The target was a Kp4 domain-containing protein from Purpureocillium.

Target sequence: MQLHYSLVAVLASLHIAVASGRKGSCDGNWTCDHAWTAGMPVLQWIRAQTFSFPKGHRFKSGEHIICRYYMWGPAGFCAFLENTKDGASGQRVLELLKAIADRGCTRCGSYPVKGEKGTPEWDGQLTVNYVHATNCEGACI

Starting nanobody, numbered sequentially along the chain: DVQLVESGGGLVQPGGSLRLSCAASESISSFFGMAWYRQGPGEQRELVAVIFSDGDKLYADSVKGRFTISRDNAKNMVYLLMSNLRPEDTAVYYCNRGRNSPWGQGTQVTVSS

Predicted starting complex, target first:
């Protein structure tokens, strides 16, 4: 086993920390620290809402997918795609939300549509974050 | 529309256990999963647990570690095993496959000494 892989992994960790918003992260608005709803962290609640998606439904970039009001509304937390030309299916949205959770996020975060090797600016990402106007509550279908 | 029939409720002592069953009239493969909800007296219906078609599971924090959702695809059955029951678990329990699906009659669970 080469010790240099460990040092490269440490440098890669530092590189990932610097670019965390580009390759998946748990970052979000400060309100994310308070995003607990219906007896669970908001990411878990949002993931739970996906069970009712029609299998053939597709979401477009910028479209709110699932939302939950924060306190007074109309603001709250939404899942949405960004920077993706072709959008994503409901199944892919479910997989991406799970990928955010599998990185250890509980509230807010993002994950590239093309996985760990994707470039969010070019290939798009799924984001869970605070938005100023949700425009829906629950699944936004 | 799929028809869903809940059963297995009853009166149980605090600390007791029950297993709820949800029989579906057709395959649940049309959706990504199935959920259990509950509604207590004078309360809104709340999500309790979800099982997805890939077997992944989610629970409300109030029941995590005490309730287990499971399914038997061959029988088109979804189950909710409830352990260490508390008076606040008293509710009518419903299974459902999504917000557009009709609700069944539910099954009453009463936890009282």

All structures and outcomes here were computed rather than measured, with each mutant judged by how a predictive model rated its interface.

The first mutant combined F31M, L58M and G98I, and its predicted affinity was lower than that of the starting design, the initial baseline. The binder's L58, in CDR2, had rested against Q44, R47 and A48 on a target helix, while F31 in CDR1 and G98 in CDR3 had only grazed the region around target F51. The mutant could not be placed reliably, and no single replacement could be blamed.

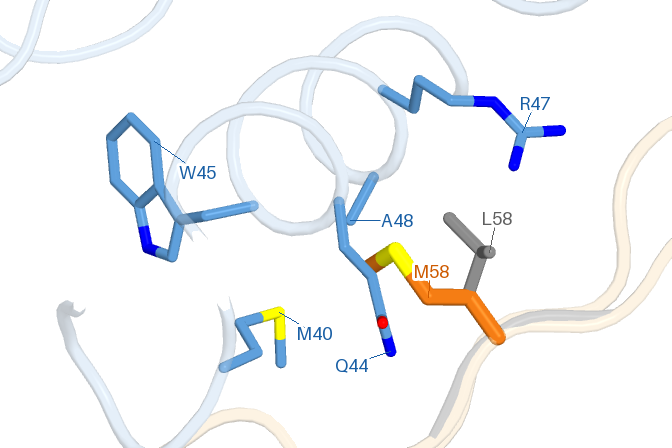
L58M is overlaid on the baseline pose near target Q44, R47 and A48, with the old side chain gray, the new one orange and target residues blue. Each close-up shows one of several predicted models, with close polar atoms joined by dashes; the text counts only contacts that most of the models share.

S53D, in CDR2, was predicted to be helpful. The serine had no lasting contact with the target, whereas the aspartate formed a salt bridge with K55 in a target loop. Placing an acid beside a lysine was a plausible source of the gain, and this mutant became the baseline.

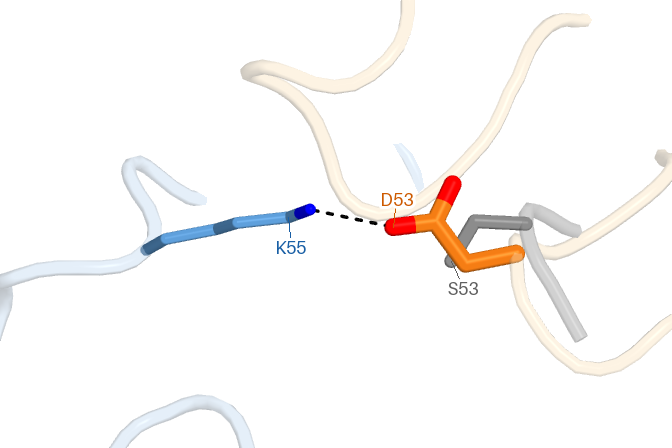
S53D is shown with target K55.

With F31Y, F32I and G33A together in CDR1, computed binding went down sharply. In the baseline, the binder's F32 lay among target F51, F53, K55, G90, Q91 and L94, and both F32 and G33 made backbone hydrogen bonds to target F51. No dependable pose emerged. A branched side chain at 32 or an added methyl at 33 might have disturbed this close fit, but the effects were not separable.

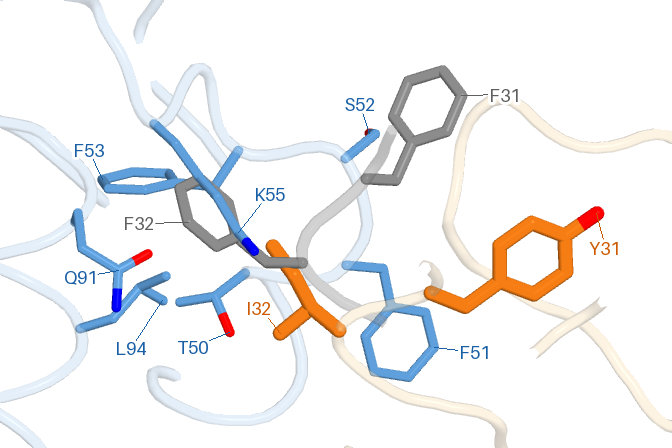
F32I and F31Y are shown with target F51, S52, F53, K55 and L94.

F32E alone made the nanobody far less likely to bind, by the model, and left its position uncertain. Glutamate probably suited the site poorly because it put a charge, costly to strip of water, where a ring had packed against target F51, F53 and L94.

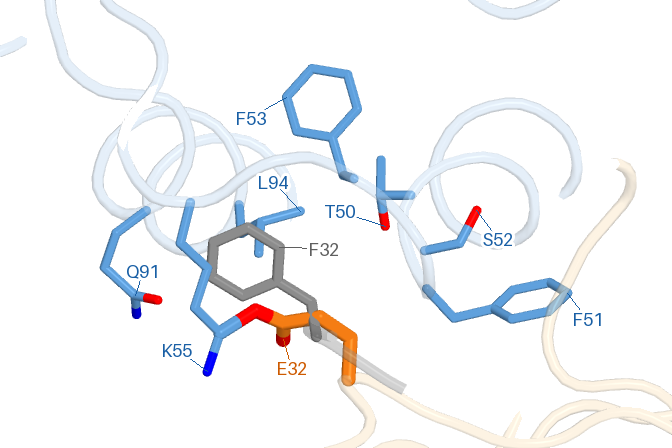
F32E is shown with target F51, F53, Q91 and L94.

F31Y on its own was predicted to be harmless, though it brought no gain and was not kept. Phenylalanine had brushed target F51 through K55, and tyrosine brushed only K55. This suggested that the earlier CDR1 triple mutant had suffered mainly from its replacements at 32 or 33.

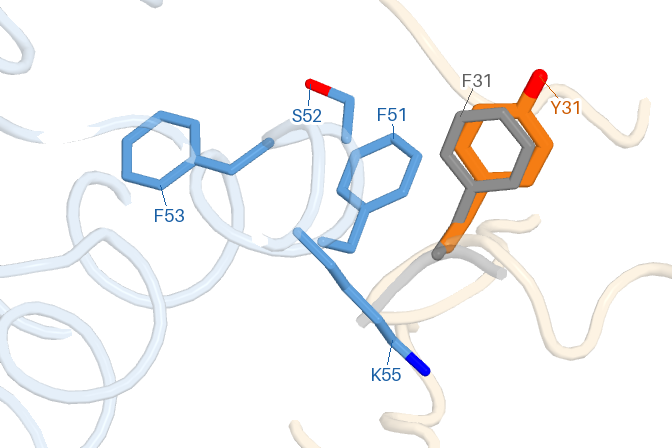
F31Y is shown with target F51, S52, F53 and K55.

Predicted affinity was about the same after R99Y in CDR3. Arginine had lain against target S52 and P54 and hydrogen bonded to the backbone of I141, while tyrosine simply packed against I141. Nonpolar contact may have made up for the lost bond. The baseline kept its arginine.

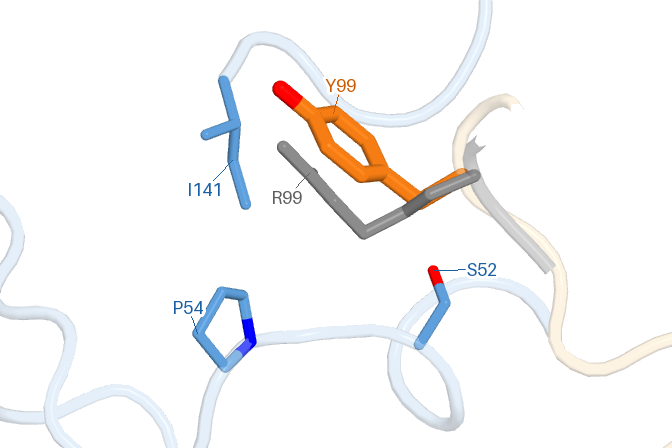
R99Y is shown with target S52, P54 and I141.

L58I was expected to enhance affinity greatly, and it was carried forward. Isoleucine retained the packing against target R47 and A48 but not Q44, and the binder's Y59 lost its backbone hydrogen bond to Q44. These losses did not explain the gain. Branching closer to the backbone may have let isoleucine sit better against the helix.

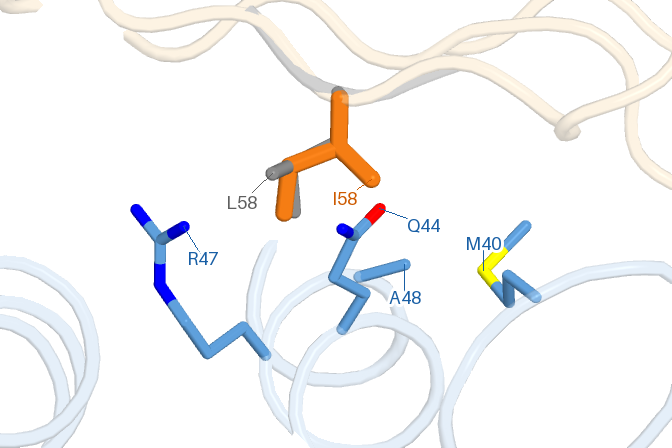
L58I is shown with target M40, Q44, R47 and A48.

S29N, in CDR1, left computed binding essentially level and was not adopted. Serine and asparagine both hydrogen bonded to target K55 through their backbone, an interaction that should depend little on the side chain.

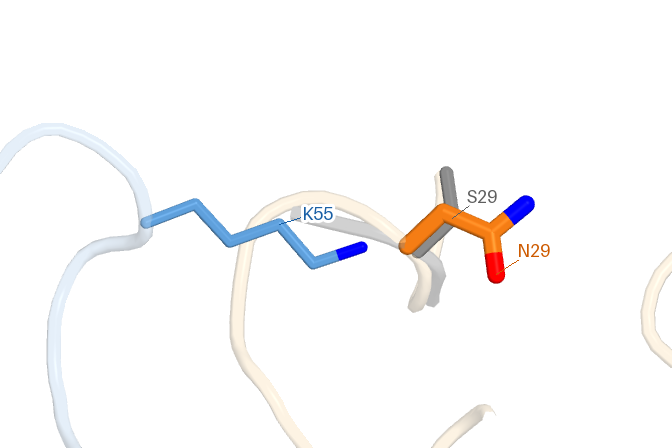
S29N is shown with target K55.

F31Y was tried again, now alongside I58, and was again predicted to be harmless. In this baseline the binder's F31 packed against target S52, F53 and P54, whereas tyrosine made only glancing contact with K55. That packing therefore seemed to contribute little, and the baseline stood.

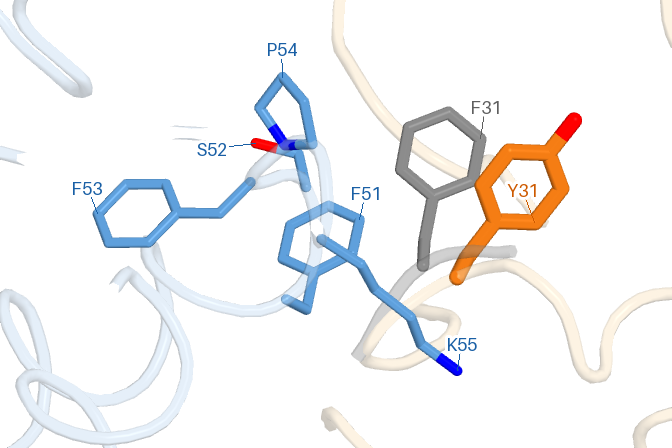
F31Y is shown with target S52, F53, P54 and K55.

Computed binding went down steeply with V50F in CDR2. Like valine, the ring touched target A48 and F51, but the surrounding interface shifted. The binder's S29 and G33 lost their hydrogen bonds to target K55 and F51, and its A35 came away from F51. New contacts with target M40, R47 and K98 did not compensate. The larger side chain probably acted as a wedge that displaced CDR1.

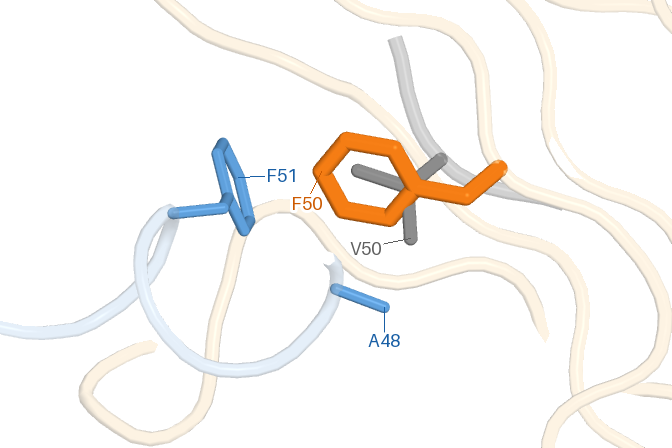
V50F is shown with target A48 and F51.

The combination of D54Q and D56Y in CDR2 with R97F in CDR3 was predicted to be harmful. At binder position 56, a salt bridge to target R47 gave way to a hydrogen bond, and packing against K98 disappeared. The new Q54 only skimmed target Q91, F97 stayed as marginal as the arginine before it, and the binder's R99 moved from target S52 toward A139. Losing two acids near a basic patch may have mattered, but no replacement was tested alone.

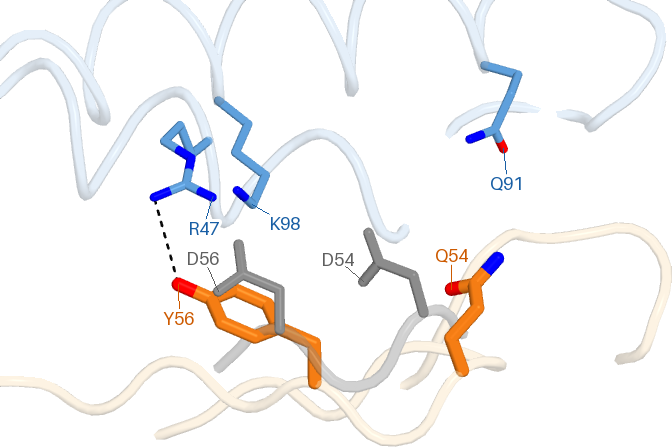
D56Y and D54Q are shown with target R47, Q91 and K98.

F52Y, in CDR2, was expected to reduce affinity. Tyrosine preserved the packing against target F51 and L94 and added hydrogen bonds to T50 and the backbone of R47, while the binder's I58 and Y59 regained contact with target Q44. The contacts thus offered no clear reason for the decline. Burying a hydroxyl may have cost more than its new bonds returned.

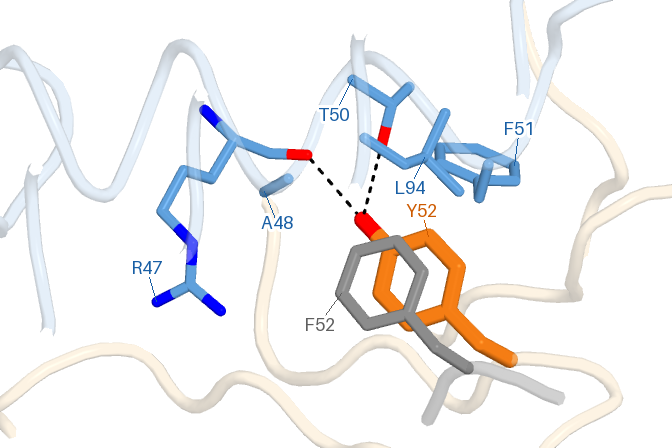
F52Y is shown with target R47, T50, F51 and L94.

A mutant carrying F32Y, G33I and R99Y was much less likely to bind, by the model, and had no trustworthy pose. Since R99Y had been tolerated in an earlier baseline, suspicion fell on the CDR1 pair. Those replacements added a hydroxyl to a largely nonpolar site and bulk where the binder's backbone met target F51.

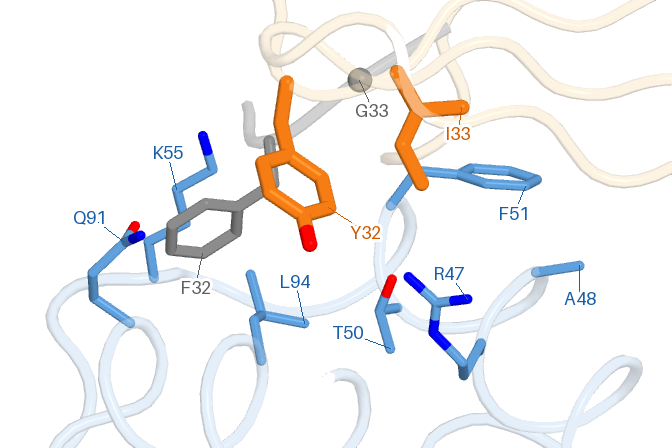
F32Y and G33I are shown with target T50, F51, K55, Q91 and L94.

Predicted affinity was far lower with S30N, I58D and R99S, and the model could not settle on a complex. The binder's S30 had only lightly touched the target loop from F53 to K55. I58D put a charge where isoleucine had covered target R47 and A48, and R99S removed most of the side chain that had reached P54 and I141. Either loss of packing could have contributed.

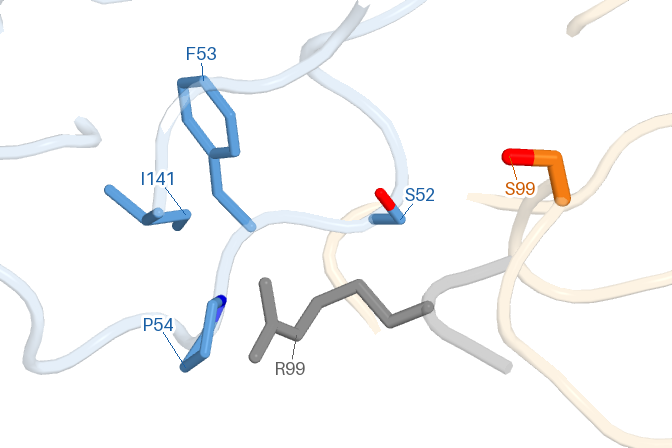
R99S is overlaid on the baseline pose near target S52, P54 and I141.

D53N produced no appreciable change in computed binding, and the aspartate stayed. Asparagine lost the salt bridge to target K55 and found no stable contact in its place. The charge pair thus appeared dispensable in this baseline, casting doubt on whether it alone had explained the benefit of S53D.

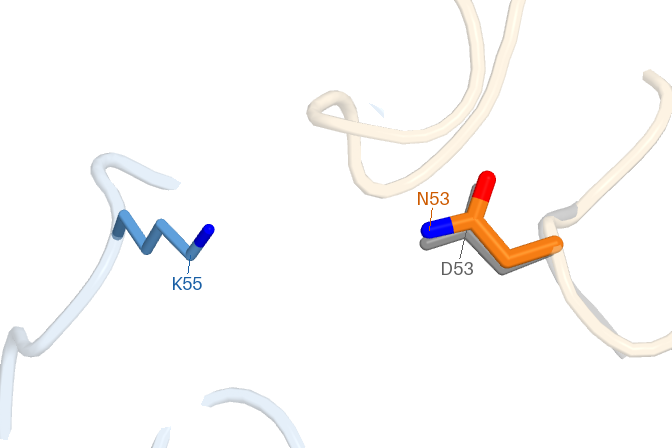
D53N is shown with target K55.

G33F was predicted to be very harmful, and no credible pose was found. Glycine had allowed the binder's backbone to hydrogen bond with that of target F51, and a ring probably could not fit in so tight a space. This single replacement supported the idea that alanine and isoleucine had also crowded the site.

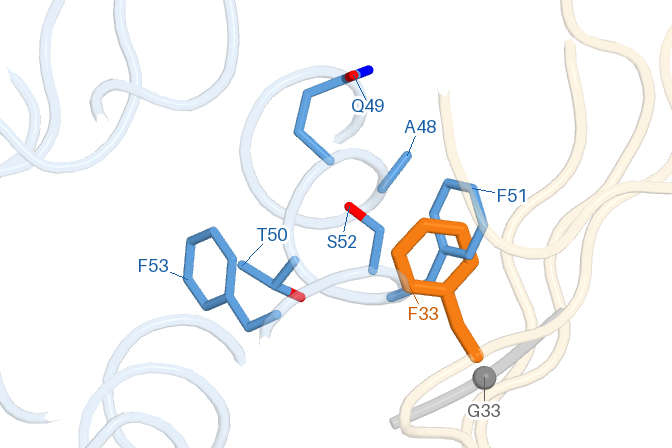
G33F is overlaid on the baseline pose near target A48, T50, F51 and S52.

With F32L, K57T and R99V, computed binding went up markedly, and all three entered the baseline. The binder's L32 gave up contact with target K55, G90, Q91 and L94, but packed against T50, F51 and F53 and added a backbone hydrogen bond to F53. V99 packed against target S52 and I141 and bonded backbone to backbone with S52, while position 57 in CDR2 had no persistent contact before or after. Elsewhere, the binder's I58 and Y59 re-engaged target Q44, and D56 let go of R47 and K98. Smaller nonpolar side chains may have let the backbones draw closer, although no one replacement could be credited.

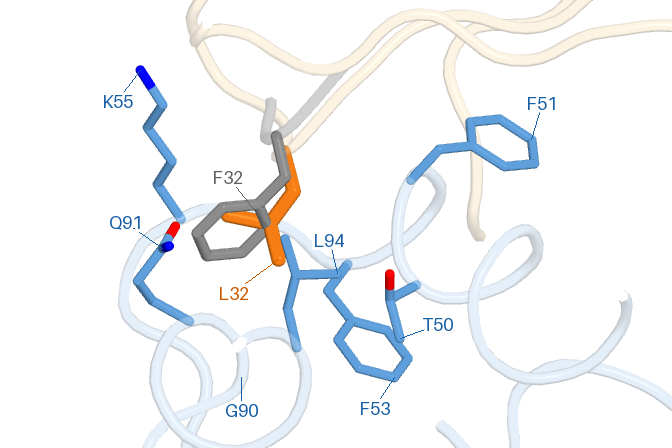
F32L is shown with target T50, F51, F53 and L94.

F31R, I58L and N96R together were expected to reduce affinity severely, leaving the pose unresolved. The binder's F31 had lain along target S52 to P54, and N96 in CDR3 had just reached target F51. The new arginines brought positive charge toward a surface bearing K55, and I58L reversed an earlier favorable replacement against target R47 and A48. Any of these might have contributed.

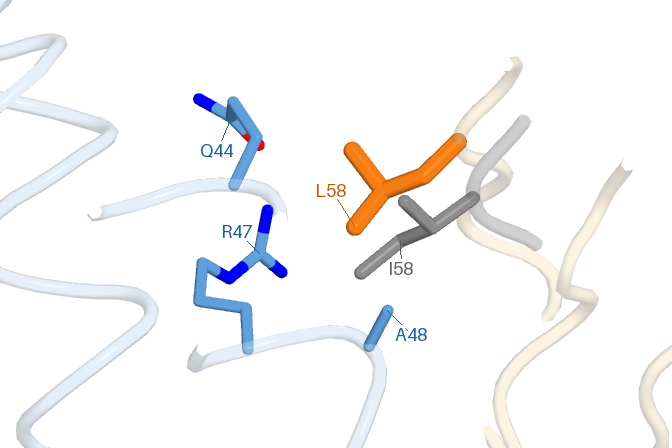
I58L is shown with target Q44, R47 and A48.

The best design overall carried F32L, S53D, K57T, L58I and R99V. It had a confidently modelled interface and a much higher predicted affinity than the starting nanobody.

Final sequence: DVQLVESGGGLVQPGGSLRLSCAASESISSFLGMAWYRQGPGEQRELVAVIFDDGDTIYADSVKGRFTISRDNAKNMVYLLMSNLRPEDTAVYYCNRGVNSPWGQGTQVTVSS

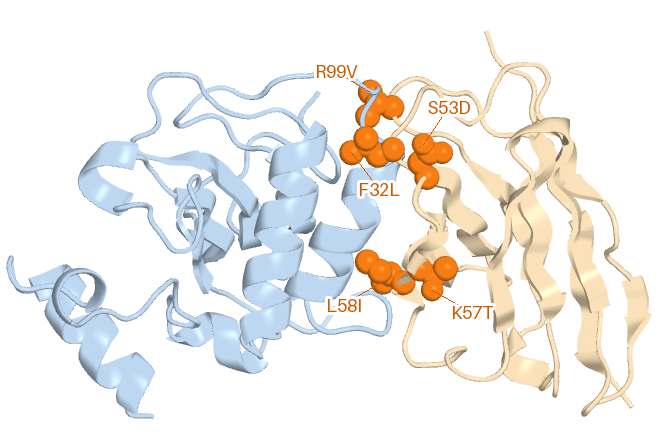
The final complex is shown with the target pale blue, the binder pale orange and the side chains that differ from the start as orange spheres.

Taken together, the predictions favored a binder that enclosed target F51 with L32, A35, Y37, V50 and F52, and made backbone hydrogen bonds along the target's stretch from F51 to K55. They favored a nonpolar leucine or phenylalanine at binder position 32, glycine at 33, a compact valine at 50, phenylalanine over tyrosine at 52, and isoleucine at 58 against the target helix. Aspartate or asparagine served at 53, and valine fitted at 99 as part of the best combination, while 29 and 31 tolerated conservative replacements. The changes to avoid, by the model, were charge at 32, added bulk at 33 or 50, and a hydroxyl at 52, even when that hydroxyl offered new hydrogen bonds.